User: The target is an antitoxin Xre/MbcA/ParS-like toxin-binding domain-containing protein from Marinobacter.

Target sequence: MSQAKRWVTGVTDVNEEEVVAELREQVYREVVALWEGDKANADRWLSSPIRALGDRTPISMMETKPELQKIRSLIDKWQRGAVS

Starting nanobody, numbered sequentially along the chain: DVQLQESGGGSVQAGGSLTLSCTASGLISDSNSIGWYRQAPGKERELIATIFDGGLAIYKDSVQGRFIITRDNTGDNTKSTVTLQMNRLKPEDTAVYYCNTIDLALGRSTWGQGTRVTVSS

Folding the sequences together gives this model.
Amino acid sequence: MSQAKRWVTGVTDVNEEEVVAELREQVYREVVALWEGDKANADRWLSSPIRALGDRTPISMMETKPELQKIRSLIDKWQRGAVS
Amino acid sequence: DVQLQESGGGSVQAGGSLTLSCTASGLISDSNSIGWYRQAPGKERELIATIFDGGLAIYKDSVQGRFIITRDNTGDNTKSTVTLQMNRLKPEDTAVYYCNTIDLALGRSTWGQGTRVTVSS
Repeated sequence: MSQAKRWVTGVTDVNEEEVVAELREQVYREVVALWEGDKANADRWLSSPIRALGDRTPISMMETKPELQKIRSLIDKWQRGAVS
Repeated sequence: DVQLQESGGGSVQAGGSLTLSCTASGLISDSNSIGWYRQAPGKERELIATIFDGGLAIYKDSVQGRFIITRDNTGDNTKSTVTLQMNRLKPEDTAVYYCNTIDLALGRSTWGQGTRVTVSS
């Protein structure tokens, strides 16, 4: 039946799995952008243990909202801290 | 408009295999991930696998090692086919399976109508 669905605004409860899926897409795009569109390097980074993440791979941290937000915070810190 | 169509559902005995397909048409971005969800009777819908535009895949622990998601962007850039190979099926895999895509630029997600999978012991 339904072919398209808009995300729910802050007035109603949002399905947690859909929130995670949206955040995964956002984080993935941000990582690809960090590597200037190079998907192969982005995927390699996502699959590599990262010291700042306690030697976990980012891909293993893309299952919950807090984990995804931690990856996003690391990316933001790199983009700001690396040039300051 | 993006449209999704699932196929490949059916009945199988425990230990068997099924292959589900999701054809996504009308995609306007080559960065859209495609995901598989399932909803068992009386349970909330759960995200079980995601494949990103670059081919990297994520699986929920309950299906890791048994399910394989793959993506083929054959032909023009407005069509994508994603498959979910389901091996060593268990009765607890019984559910309606949905594919989904998210378009961040349009603020939308698109769902298929679902395909039913029944695994009998």

Reply: All structures and binding effects here are computed, not observed.

User: The first trial combines I58V and T110E. Binder Ile58, in CDR2, rests against target Arg24, Ile59 and Met62, while Thr110 in CDR3 has no steady contact. Might you tell me whether the pair weakens predicted binding?

Reply: Yes, greatly, so the starting design remains the incumbent. No reliable complex emerges. Valine may underfill a hydrophobic patch, but the added charge at 110 could also be responsible.

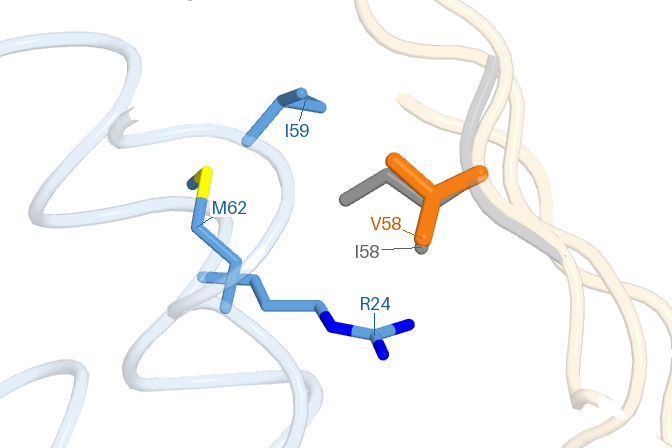
I58V laid onto the earlier pose near target Arg24, Ile59 and Met62, with the old side chain gray, the new one orange and target residues blue. These views use one predicted model apiece and draw its polar contacts as dashes; a bond that most other predictions lack is treated as absent in the text.

User: Binder Ser33, in CDR1, hydrogen-bonds to target Glu25 through backbone and side chain; Asp103 in CDR3 has no regular partner. Say what S33G with D103T does to the modelled interaction.

Reply: It loosens it sharply, leaving no dependable pose. Glycine lacks serine's hydroxyl and makes the backbone more flexible, which may matter, though the two substitutions cannot be separated.

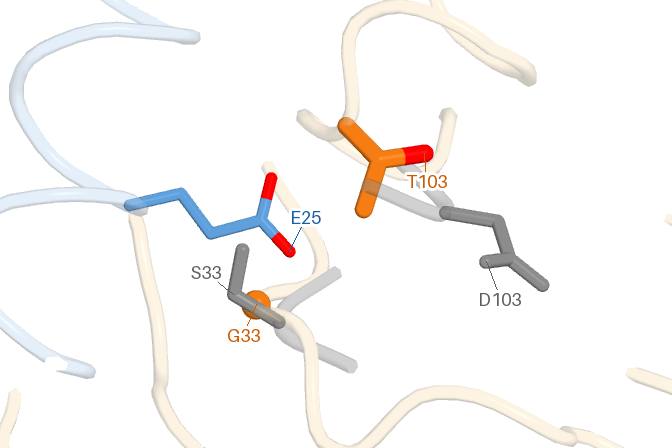
S33G and D103T, with target Glu25.

User: S33N alone replaces that same partner of Glu25. In the computational model, does it tighten or loosen the complex?

Reply: It loosens the complex severely, and the nanobody finds no convincing placement. Asparagine can also donate hydrogen bonds, so the site probably needs serine's particular size and geometry.

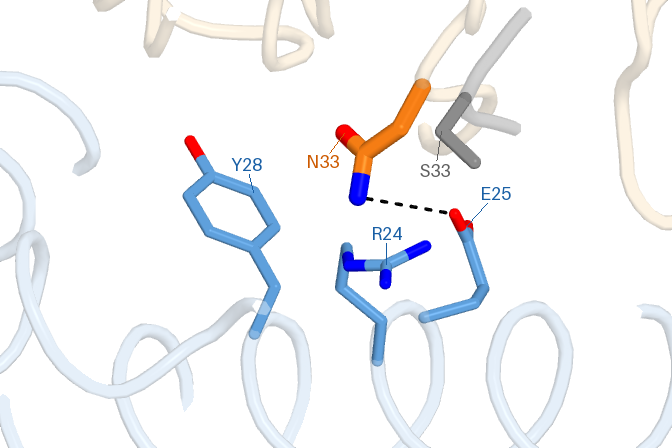
S33N, with target Arg24, Glu25 and Tyr28.

User: Next come I28V, N32W and D53V. In CDR1, Ile28 has no steady contact and Asn32 grazes target Glu25 and Arg29. In CDR2, Asp53 packs against and forms a salt bridge with target Lys39. Is this variant predicted to bind more strongly?

Reply: Yes, and it becomes the incumbent. Trp32 lies against Arg29, Val53 meets target Tyr28 and Lys39, and Val28 stays uninvolved. Added nonpolar contact plausibly outweighs losing the salt bridge and Ser33's backbone bond, but no single substitution can be credited.

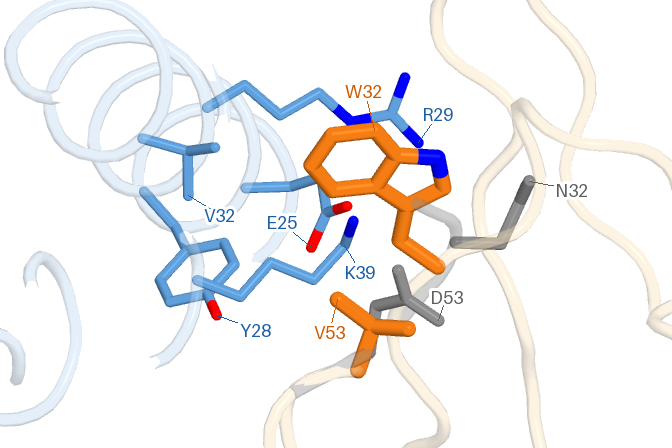
D53V and N32W, with target Glu25, Tyr28, Arg29, Val32 and Lys39.

User: In CDR2, Thr50 hydrogen-bonds to target Arg24, and Phe52 leans on Arg24 and Tyr28. I wonder whether T50D with F52I makes a weaker binder in the model.

Reply: Yes, far weaker, with no trustworthy pose. Aspartate might seem to suit arginine, but burying a charge is costly, and isoleucine lacks phenylalanine's flat face. Either could explain the loss.

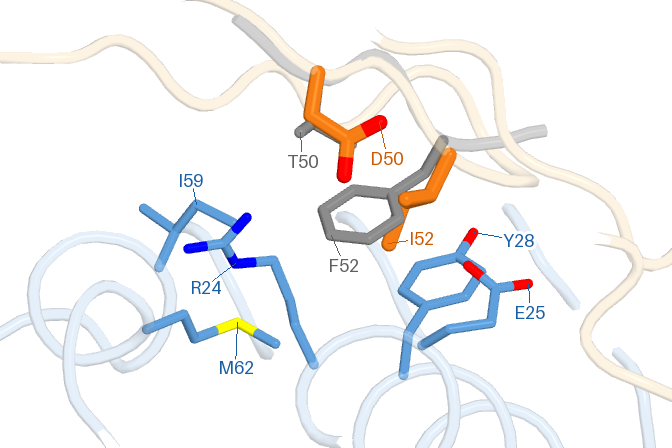
F52I and T50D laid onto the earlier pose, with target Arg24, Glu25, Tyr28, Ile59 and Met62.

User: Binder Asp30, in CDR1, makes no lasting contact. Say what D30E does to the predicted interaction.

Reply: Nothing notable; the interaction holds and the incumbent stays. Glu30 only brushes target Arg29, so keeping the charge while adding length seems to matter little.

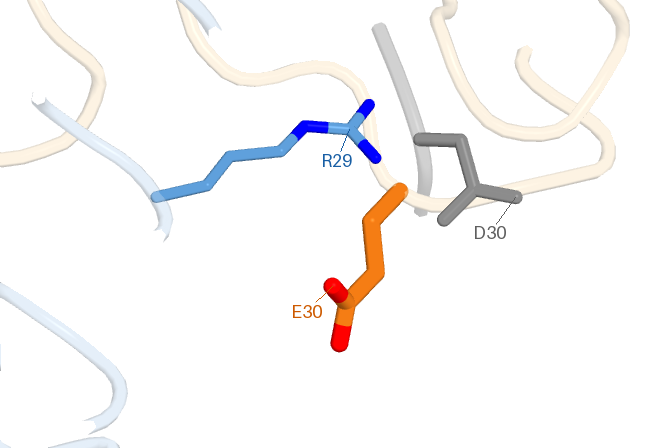
D30E, with target Arg29.

User: Now take S31E, W32I and F52M. Binder Ser31 skims target Arg29, Trp32 packs against it, and Phe52 contacts Arg24 and Tyr28. Does the modelled complex tighten or loosen?

Reply: It loosens drastically, and no clear pose survives. Removing two aromatic rings from this helix face is a likely cause, although Glu31 may contribute.

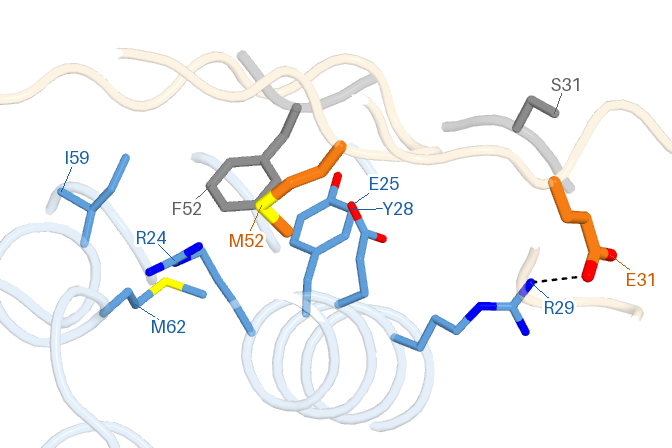
F52M and S31E, with target Arg24, Glu25, Tyr28, Arg29, Ile59 and Met62.

User: Gly107, in CDR3, has no steady target contact. Is the G107R variant a stronger binder by prediction?

Reply: Yes, stronger, and Arg107 is carried forward. It only just reaches target Glu22, but a positive charge probably suits this glutamate-rich helix. Elsewhere, Ser33 regains its backbone bond to Glu25, framework Leu47 packs against target Ala21, and Thr50 packs against Arg24.

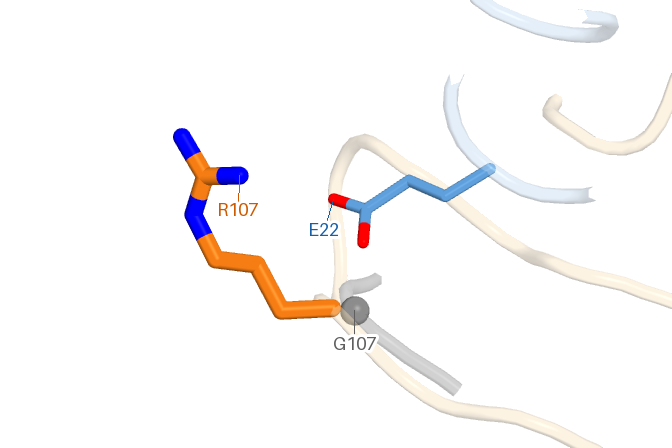
G107R, with target Glu22.

User: D30E returns on the new incumbent, where Asp30 still lacks a partner. Might you tell me if it weakens computed binding?

Reply: Not weaker, just about equivalent, so Asp30 stays. Glu30 makes a backbone hydrogen bond with target Arg29, evidently without much benefit.

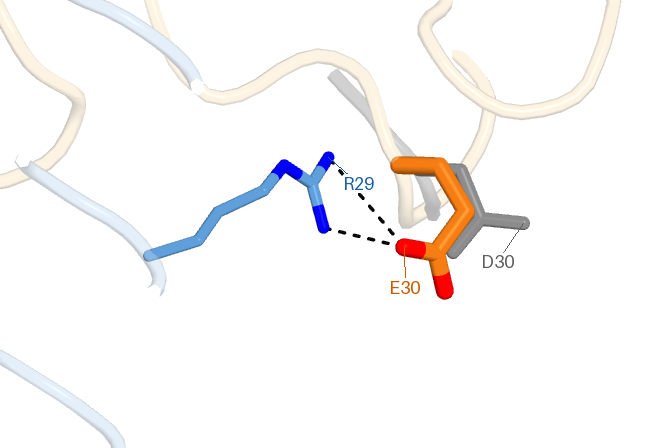
D30E, with target Arg29.

User: Tyr59 in CDR2 lightly touches target Glu63, and Leu104 in CDR3 sits against target Glu22, Glu25 and Gln26. Say what Y59W with L104I does in the model.

Reply: It loosens the interaction greatly. Trp59 has no steady contact, Ile104 trades Gln26 for Arg29, and Leu47 loses its backbone bond to target Glu17 and its packing against Glu17 and Ala21. Either the bulkier ring or the altered branching may disturb the nanobody's seating.

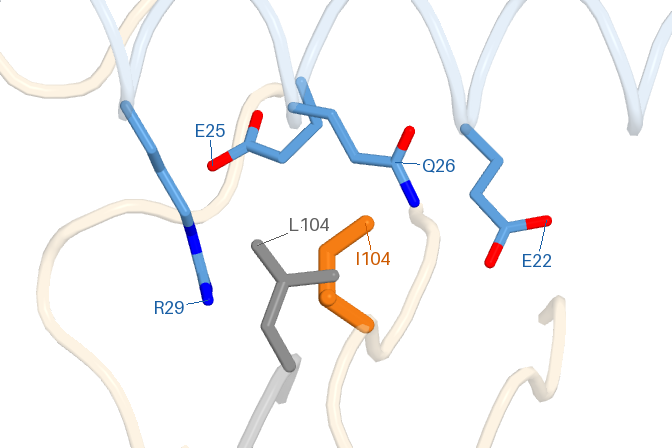
L104I, with target Glu22, Glu25, Gln26 and Arg29.

User: Ala57, in CDR2, makes glancing contact with target Ile59. Does A57N tighten or loosen the computed complex?

Reply: It loosens the complex. Asn57 still only grazes Ile59, but the pose shifts. Binder Ser31, Gly54 and Leu56 gain backbone bonds to target Arg29, Tyr28 and Asp43, respectively, while the three contacts gained elsewhere with G107R disappear. The new bonds apparently fail to compensate.

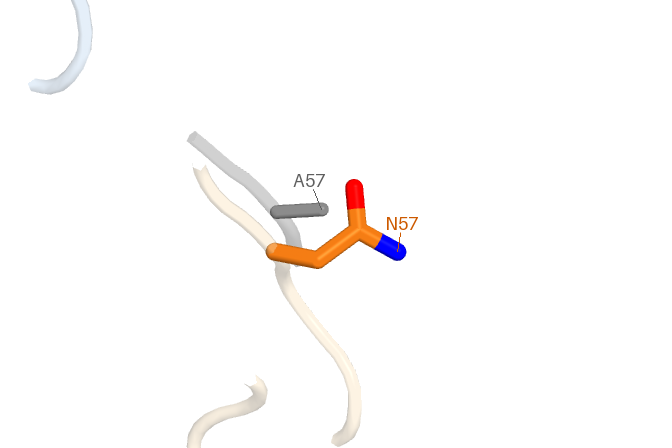
A57N, with no target residue close enough to be drawn.

User: I58D alters the binder residue nestled against target Arg24, Ile59 and Met62. Is this variant expected to bind more strongly?

Reply: No, far more weakly, with no credible pose. Despite the nearby arginine, a short, charged side chain probably cannot replace isoleucine's hydrophobic packing.

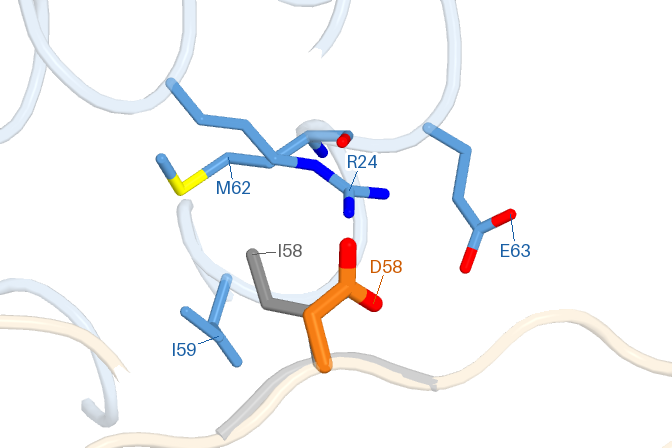
I58D laid onto the earlier pose, with target Arg24, Ile59, Met62 and Glu63.

User: Binder Thr110 still has no steady contact. I wonder whether T110Q makes a weaker binder in the predictions.

Reply: Not weaker, just comparable, and the incumbent stands. Gln110 also stays clear of the target, which likely explains the tolerance.

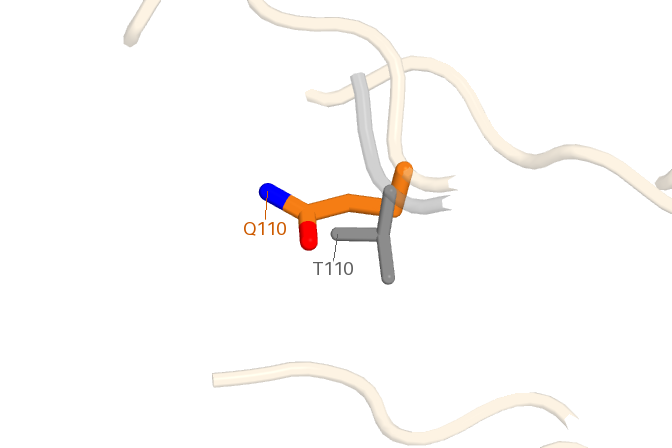
T110Q, with no target residue close enough to be drawn.

User: Now S31F joins T110Q. Binder Ser31 brushes target Glu25 and Arg29, and Thr110 has no partner. Say what the pair does to the computed interaction.

Reply: It tightens the interaction, and both substitutions enter the incumbent. T110Q alone makes little difference, which points to Phe31 or the combination. The contacts do not explain the gain: neither new residue steadily touches the target, and Ser33's backbone bond is lost.

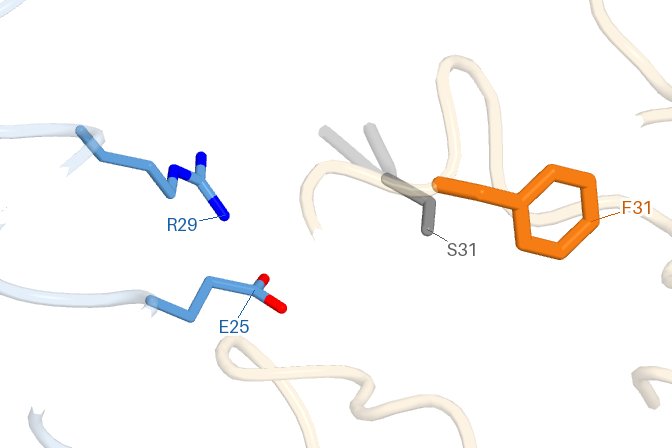
S31F, with target Glu25 and Arg29.

User: I58E puts a longer acid in place of the isoleucine contacting target Arg24, Ile59 and Met62. In the model, does it tighten or loosen the complex?

Reply: It loosens it severely, again without a reliable pose. Extra reach does not rescue an acid here, suggesting that the patch needs nonpolar bulk.

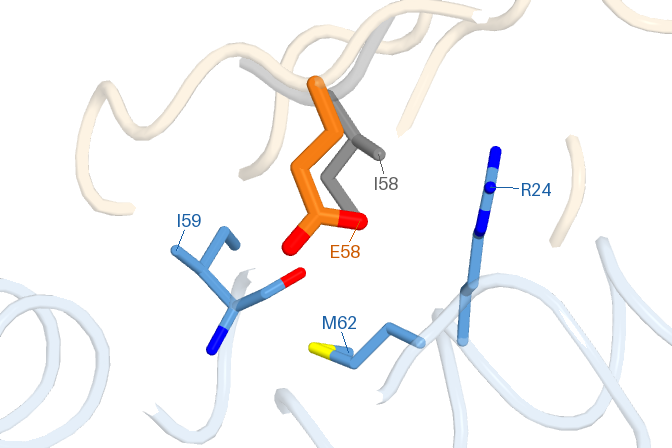
I58E laid onto the earlier pose, with target Arg24, Ile59 and Met62.

User: Consider Y59F, L104P and R107Y. Binder Tyr59 grazes target Glu63, and Leu104 contacts Glu22, Glu25, Gln26 and Arg29. Arg107 now lies against target Trp7 and forms a salt bridge with Glu22. Is this variant predicted to be stronger?

Reply: No, it is far weaker. Phe59 and Tyr107 have no steady contacts, and Pro104 merely skims Arg29. Trp32 loses its packing against Glu25, Tyr28 and Arg29, while Phe31 moves onto target Arg29, Val32 and Lys39. Losing the CDR3 contacts plausibly unsettles the interface, though the blame cannot be divided.

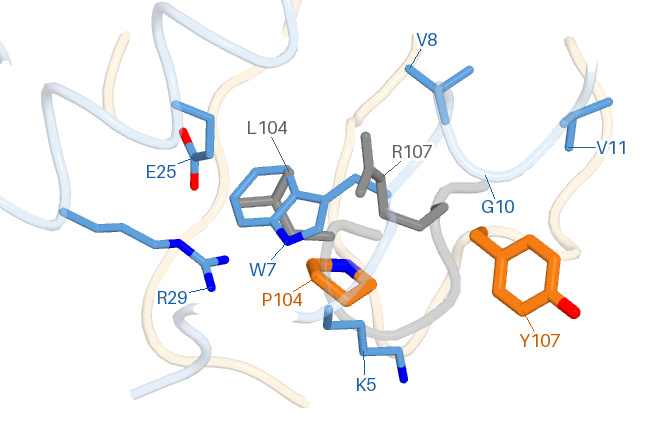
L104P and R107Y, with target Lys5, Trp7, Val8, Gly10, Val11, Glu25 and Arg29.

User: Which design comes out best overall?

Reply: The one carrying I28V, S31F, N32W, D53V, G107R and T110Q. It is predicted to bind far better than the starting design, with a confidently modelled interface.

Its sequence is: DVQLQESGGGSVQAGGSLTLSCTASGLVSDFWSIGWYRQAPGKERELIATIFVGGLAIYKDSVQGRFIITRDNTGDNTKSTVTLQMNRLKPEDTAVYYCNTIDLALRRSQWGQGTRVTVSS

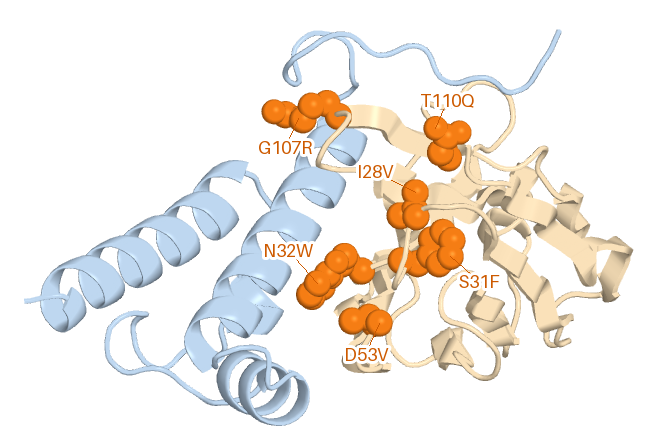
The final complex, with the target pale blue, the binder pale orange and side chains that differ from the start as orange spheres.

User: What does this target want from a binder?

Reply: The predictions favor nonpolar packing across its charged helices, supported by a few well-placed polar contacts. In CDR2, that means hydrophobic Ile58 against target Arg24, Ile59 and Met62, aromatic Phe52 against Arg24, Tyr28 and Met62, and Thr50 hydrogen-bonded to Arg24. Beside them, Val53 covers target Tyr28 and Lys39, and Leu56 meets Asp43, Leu46 and Ile59.

In CDR1, they favor small, polar Ser33 at target Glu25. The best design also spreads Trp32 over Glu25, Tyr28, Arg29 and Val32, and includes Phe31, whose role is unclear. In CDR3, aliphatic Ile102 and Leu104 lie along the helix, and positive Arg107 reaches Glu22 and Trp7. Framework Leu47 and Lys60 hold target Glu17, while Tyr37 and Trp111 cover Glu18.

The predictions argue against acids at binder position 58 and asparagine at 33 or 57. Replacing Phe52, Tyr59 or Leu104 also looks risky, although those changes are only seen in combinations. Glutamate at 30 and glutamine at 110 are tolerated, but neither offers a clear predicted gain alone.